How does a nanobody hold a surface where aromatic and aliphatic side chains lie among charged ones? The greasy groups favor burial, while the charges need either water or a partner. That was the problem posed by a site of strands and loops on a bacterial carboxypeptidase regulatory-like domain-containing protein.

The target sequence: MTRKPHIISGHVHEPNGRPAVGARIYFLAAPVAVADMALVTDQHGQFTLPAPASGTYQLGCTADGFAPATVTVDVAEEDARVEIELRR

The starting nanobody: QVQLVESGGGLVQPGGSLRLSCAASGFTSDKVIMNWYRQVPGQGLEWVTSIESDGFPTYADSVKGRFTVSRDNPKSTVSLQMNSLKPEDTGVYYCMALEFGLSLEEHWGQGTQVTVSS

Predicted starting complex, target first:
């Protein structure tokens, strides 16, 4: 039994590689109930989400100027990291 | 079964305005992001705007300042007000619903034609 939940950490970037600042990240699907709120990426395009259970998560990302993105993240025994590239 | 029906397309002169509507039914979740896409002649499908369940909108750069998306959750409708229309806005406009919560599903309407020409 872990002492704390796993973490999904990630980086959102624009097609040119620049960080996507102020992008909204939210859970689309999760193996258990999760908070129904959006997080906002920091000045480096980074975000952190709690992953309270092992399983498959689906994340959504929206940002002004870019089409919505979705990604699938599998969380098993360790924290997960994901890269999200926005597209116009 | 989910159904999306677009309406409000037509022929308009450059500089004119149109208001599109998307009537939605059949969702099993209240967690829906509504989107407008357009198929421009000679090009692929292009994202135009999205509006989240809480009403937060995002826009493609090419339409920002000219287009306004809104939603009326009690009526299950999404509207797209298009002002200052240009010939390059010509295309078939599709409503797309990204429904989530239980599972992640995309639902597409059949589209409405917008033609901007003198």
């Amino acid at each position: 039994m872990t002492r704390k939940p796993h973490i999904i950490s990630g980086h959102v970037h624009e097609p040119n590689g620049r960080p996507a600042v102020g992008a909204r990240i939210y859970f689309l699907a999760a193996p258990v109930a999760v908070a129904d709120m959006a997080l906002v990426t920091d000045q480096h395009g980074q975000f952190t989400l709690p992953a309270p259970a092992s399983g498959t998560y689906q994340l959504g990302c929206t940002a002004d100027g870019f089409a919505p993105a979705t990604v699938t993240v599998d969380v098993a025994e360790e924290d997960a990291r994901v890269e999200i590239e926005l597209r116009r | 079964q989910v159904q999306l029906v677009e309406s409000g397309g037509g022929l308009v002169q450059p500089g004119g305005s149109l208001r599109l509507s998307c009537a939605a039914s059949g969702f099993t979740s209240d967690k829906v992001i509504m989107n407008w896409y357009r198929q421009v002649p000679g090009q692929g499908l292009e994202w135009v705007t999205s509006i989240e369940s809480d009403g937060f909108p995002t826009y493609a750069d090419s339409v920002k300042g000219r287009f306004t998306v809104s939603r009326d959750n009690p009526k299950s409708t999404v509207s797209l007000q298009m002002n200052s229309l240009k010939p390059e806005d010509t295309g078939v406009y599709y409503c797309m619903a990204l429904e989530f919560g239980l599972s992640l599903e995309e639902h597409w309407g059949q589209g409405t034609q917008v033609t901007v020409s003198s």

Residues are numbered sequentially along each chain, not by an antibody scheme. Every structure and binding outcome here was predicted, and none was measured.

At the outset, the binder's CDR2 met the target's R24, T62 and D64, while CDR3 lay against target L28 and Q58. From the framework, binder W47 covered target G65 through P68. Each variant was compared with the parent sequence, the best design up to then.

Once F to Y at position 56 and Y to N at position 59 were in the sequence, predicted affinity was about unchanged. The new ring still rested on target R24. Position 59 hydrogen-bonded to target D64 and G65 through its backbone, which probably explains why a smaller side chain could serve. The parent sequence stayed.

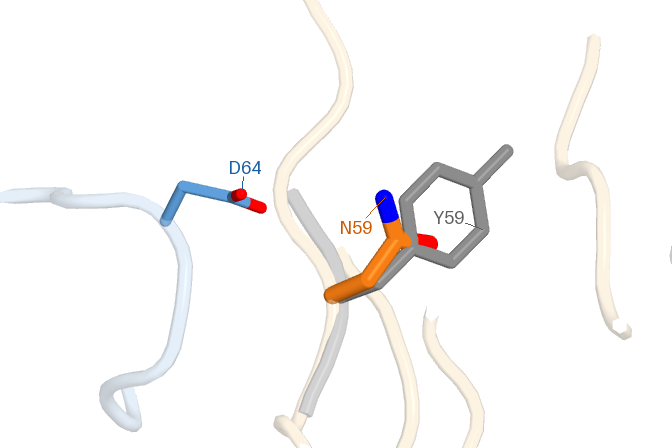
Y to N at position 59 beside target D64, with the old side chain gray, the new one orange and target residues blue. Each close-up shows one of several predicted models, with close polar atoms joined by dashes; the text follows the consensus of the predictions, so the two can differ.

As for F to G at position 56 with T to V at position 58, the binder ended up far worse in prediction, with no reliable placement. Glycine removed the ring against target R24, and valine took away a hydroxyl near target A63 and D64. Either loss could have mattered.

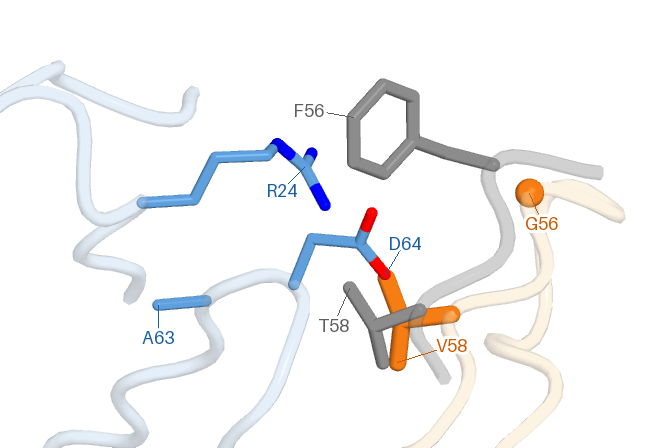
T to V at position 58 and F to G at position 56, with target R24, A63 and D64.

With D to S at position 30, V to T at position 32 and T to S at position 58 in place, the target was predicted to be engaged better than by the parent sequence. Neither CDR1 position made lasting contact, and S58 only grazed target T62, A63 and D64. However, binder K31 now packed against target D36, and binder E52 against R24, suggesting that the loops had settled differently. All three changes were carried forward.

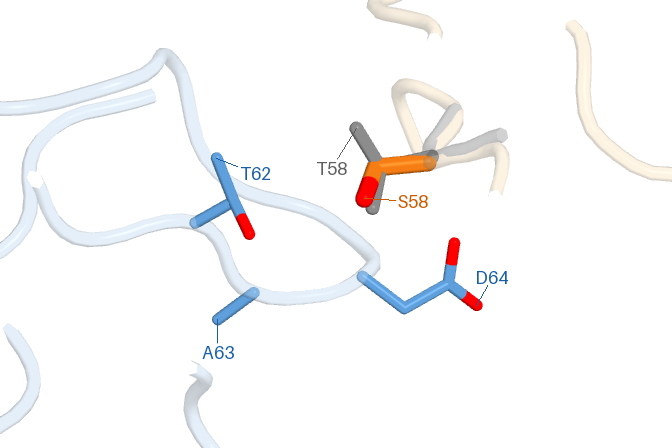
T to S at position 58, with target T62, A63 and D64.

Once E to W at position 52 and F to I at position 100 were introduced, expected affinity was far lower, and no dependable complex emerged. Binder E52 had formed a salt bridge with target R24 and a hydrogen bond to T62, and a bulky indole cannot replace that charge. Target L28 also lost its aromatic partner.

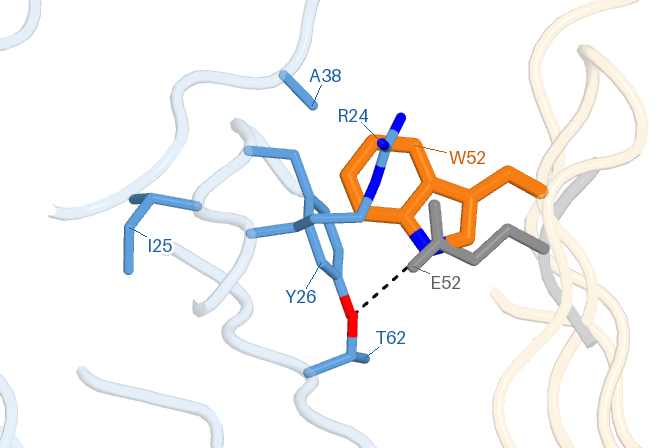
E to W at position 52, with target R24, I25, Y26, A38 and T62.

As for Y to Q at position 59 with F to N at position 100, modelled binding ended up far worse. Q59 kept the backbone bonds, and N100 touched target L28 and A29 and hydrogen-bonded to target Q58. Despite some new packing elsewhere, salt bridges to target D36 and R88 disappeared, and binder L104 left L28. An amide was probably poor cover for that hydrophobic patch.

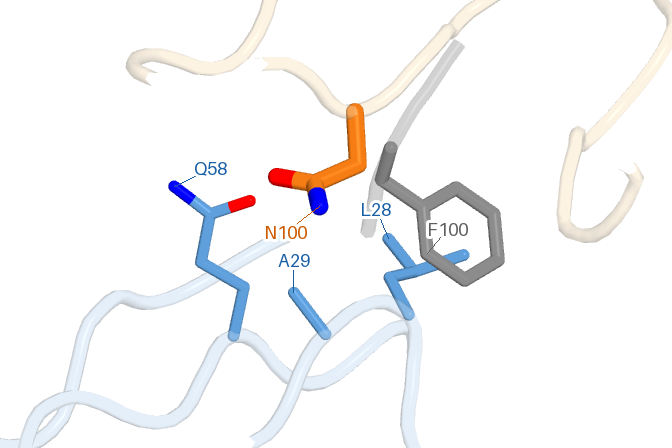
F to N at position 100 near target L28, A29 and Q58, with the old binder laid onto the new pose.

With D to T at position 54 and P to T at position 57 in place, the target was engaged about as well as before in the model. Position 54 traded its salt bridge with target R24 for a glancing contact, and T57 brushed target D64. That bridge seemed dispensable here, perhaps because binder E52 also paired with the arginine. Neither change was retained from this variant.

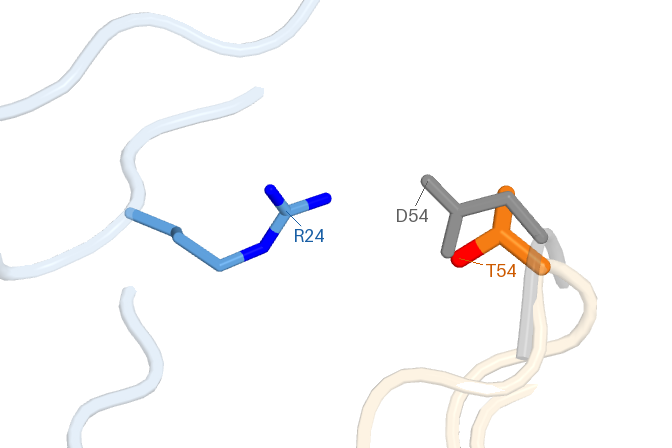
D to T at position 54, with target R24.

Once Y to F at position 59, F to H at position 100 and L to F at position 104 were present, computed affinity was lower. The backbone bonds at 59 survived, H100 still met target L28, and F104 added contacts with target T70 and Q58. These contacts did not explain the decline, though histidine is a more polar neighbor for leucine.

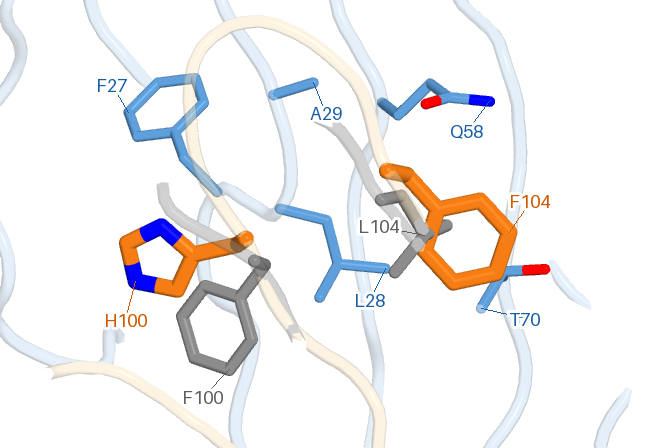
L to F at position 104 and F to H at position 100, with target F27, L28, A29, Q58 and T70.

As for G to Y at position 101 with L to K at position 104, the binder was expected to bind worse. Y101 preserved the backbone hydrogen bond to target L28. Lysine, however, gave up the leucine's packing against target L28 and Q58 and lay against T70 instead, plausibly leaving the hydrophobic patch less covered.

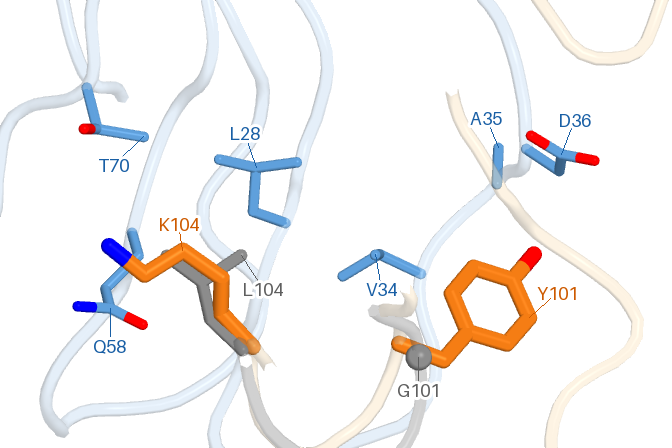
L to K at position 104 and G to Y at position 101, with target L28, V34, A35, D36, Q58 and T70.

With K to Y at position 31, E to W at position 52 and F to D at position 56 in place, predicted engagement was far worse, and the binder found no convincing position. The changes removed charged partners of target D36 and R24, along with the ring on R24. A new acid at 56 apparently could not compensate.

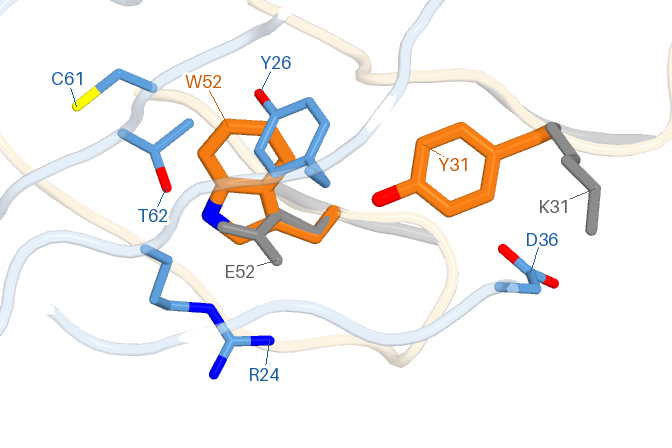
E to W at position 52 and K to Y at position 31, laid onto the earlier pose, with target R24, Y26, D36, C61 and T62.

Once S to N at position 50, S to D at position 58 and Y to R at position 59 were made, predicted affinity was far lower, with no trustworthy pose. The serines had lightly touched target P68 and T62 through D64. Larger residues may have crowded that space, and an aspartate could have repelled target D64.

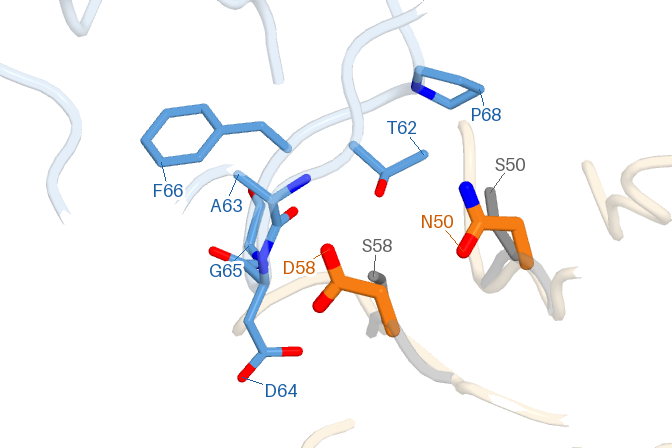
S to N at position 50 and S to D at position 58, laid onto the earlier pose, with target T62 through F66 and P68.

As for P to T at position 57 with S to K at position 103, the binder ended up binding better in the model. Neither position had made steady contact. Now T57 skimmed target D64, K103 skimmed target L28 and A29, and binder E52 packed against T62. Such light touches offered no clear explanation, but both changes entered the parent sequence.

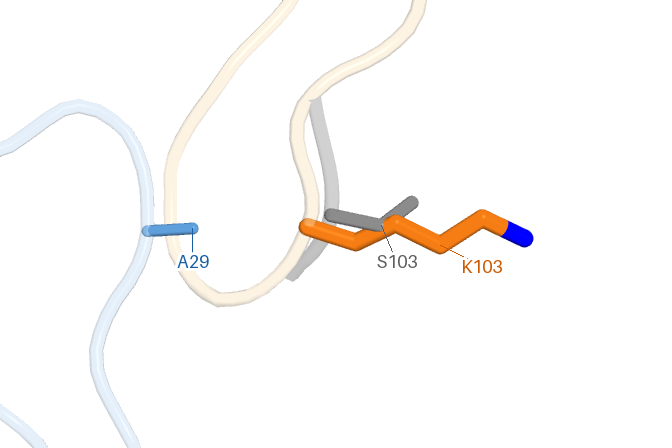
S to K at position 103, with target A29.

With D to T at position 54 and E to T at position 105 in place, computed engagement was worse than for the parent sequence. T54 again surrendered the salt bridge to target R24, while position 105 stayed clear of the target. Since that loss had been tolerated earlier, the cause may have lain in the new background or an indirect effect on CDR3.

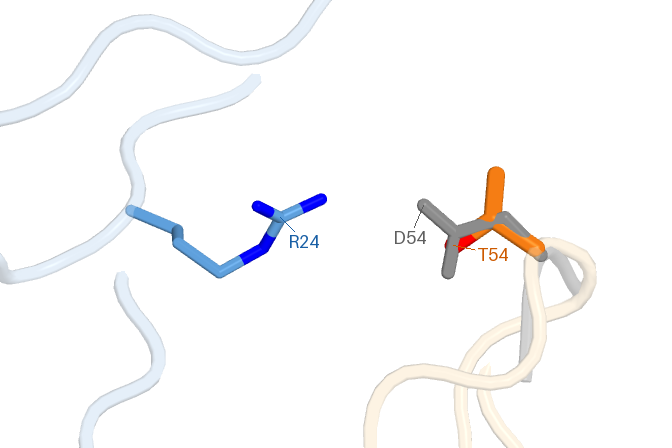
D to T at position 54, with target R24.

Once K to H at position 31, E to S at position 52 and G to D at position 101 were combined, expected affinity was lower. H31 replaced a salt bridge to target D36 with a hydrogen bond. S52 was too short and uncharged to keep glutamate's bonds to target R24 and T62, and D101 lost the backbone bond to target L28. New contacts from binder L102 to target A30 and V32 evidently fell short of repaying this.

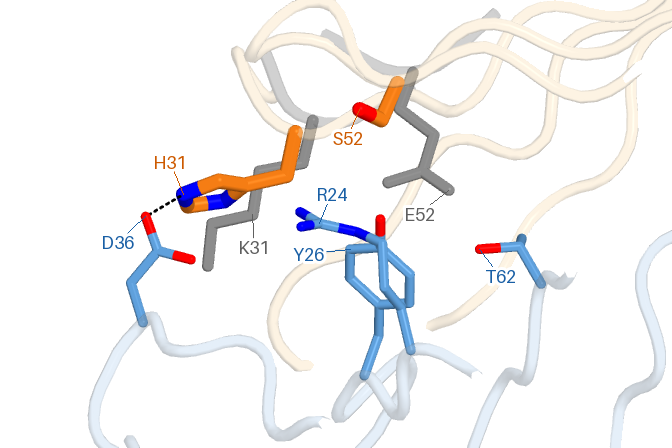
E to S at position 52 and K to H at position 31, with target R24, Y26, D36 and T62.

As for K to P at position 31 with D to T at position 54, predicted binding ended up better. Salt bridges to target D36 and R24 were lost, but this time T54 packed against target Y26 and hydrogen-bonded to it. Binder T32 also reached target Y26 and L28, and binder I33 reached T62. Proline, itself without steady contact, may have reshaped CDR1 to allow this closer fit. Both changes were kept.

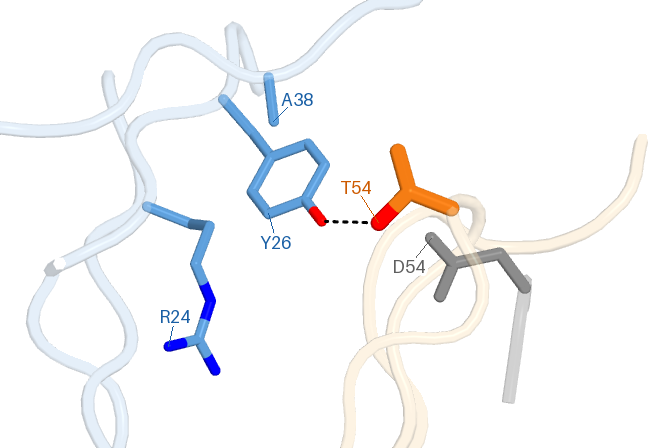
D to T at position 54, with target R24, Y26 and A38.

With F to L at position 56 and G to R at position 101 in place, modelled engagement was far worse. Leucine still touched target R24, but had no aromatic face to offer it. Binder G101 had made backbone bonds to target L28 and A30, and arginine kept only the first, perhaps because the loop needed glycine's conformational freedom.

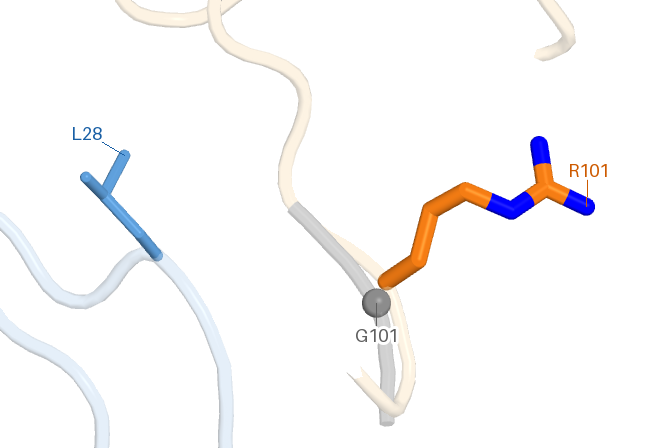
G to R at position 101, with target L28.

Once E to Y at position 52 and F to M at position 100 were in the sequence, predicted affinity was far lower, and the pose became uncertain. Binder E52 had linked target R24, Y26 and T62, while binder F100 had covered target F27 through A30 and V34. Tyrosine lacked the charge and methionine the rigid ring, and either could have been responsible.

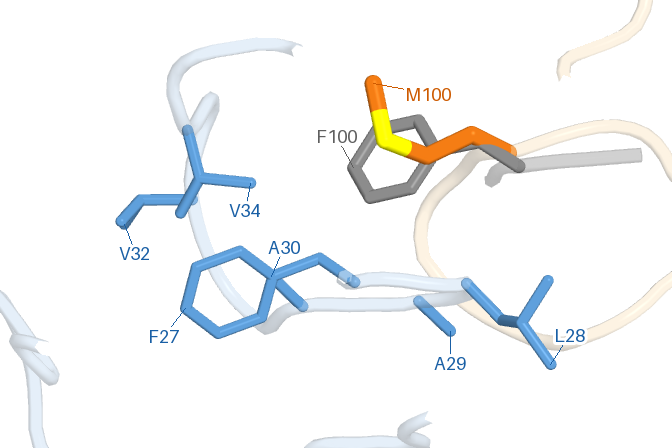
F to M at position 100, with target F27, L28, A29, A30, V32 and V34.

The best design overall was therefore the variant that added P31 and T54, on top of S30, T32, T57, S58 and K103. Its interface was confidently modelled, and it was predicted to bind far better than the starting nanobody.

Its sequence: QVQLVESGGGLVQPGGSLRLSCAASGFTSSPTIMNWYRQVPGQGLEWVTSIESTGFTSYADSVKGRFTVSRDNPKSTVSLQMNSLKPEDTGVYYCMALEFGLKLEEHWGQGTQVTVSS

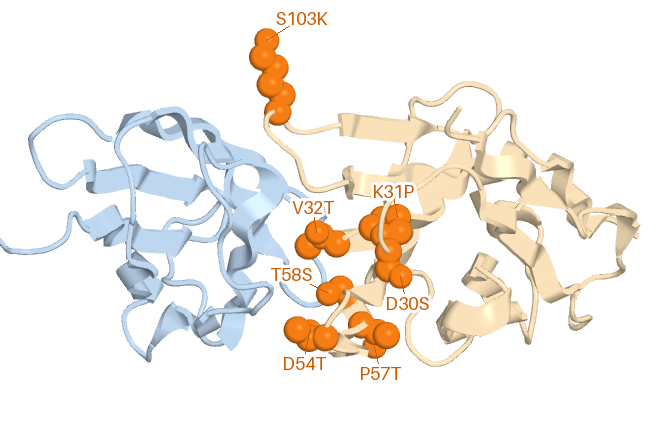
The whole final complex, with the target pale blue, the binder pale orange and side chains that differ from the start as orange spheres.

Although changes always came in groups, leaving individual roles inferred, the predictions favored a consistent chemistry. Around target R24, they favored a glutamate at binder position 52, an aromatic ring at 56 and a small hydroxyl at 58. Target Y26 was covered by binder T32, I33 and, alongside P31, T54. The patch around target L28 suited phenylalanine at binder position 100 and leucine at 104, with glycine at 101 pairing backbone to backbone. Binder W47, the backbone of 59 and salt bridges from binder D61 and K64 to target R88 and D64 completed the interface.

The predictions argued against losing the charge at 52 or the ring at 56, replacing F100 or G101, and putting valine or aspartate at 58. They did not require every salt bridge, and favored giving up those at 31 and 54 when closer packing around target Y26 came in exchange.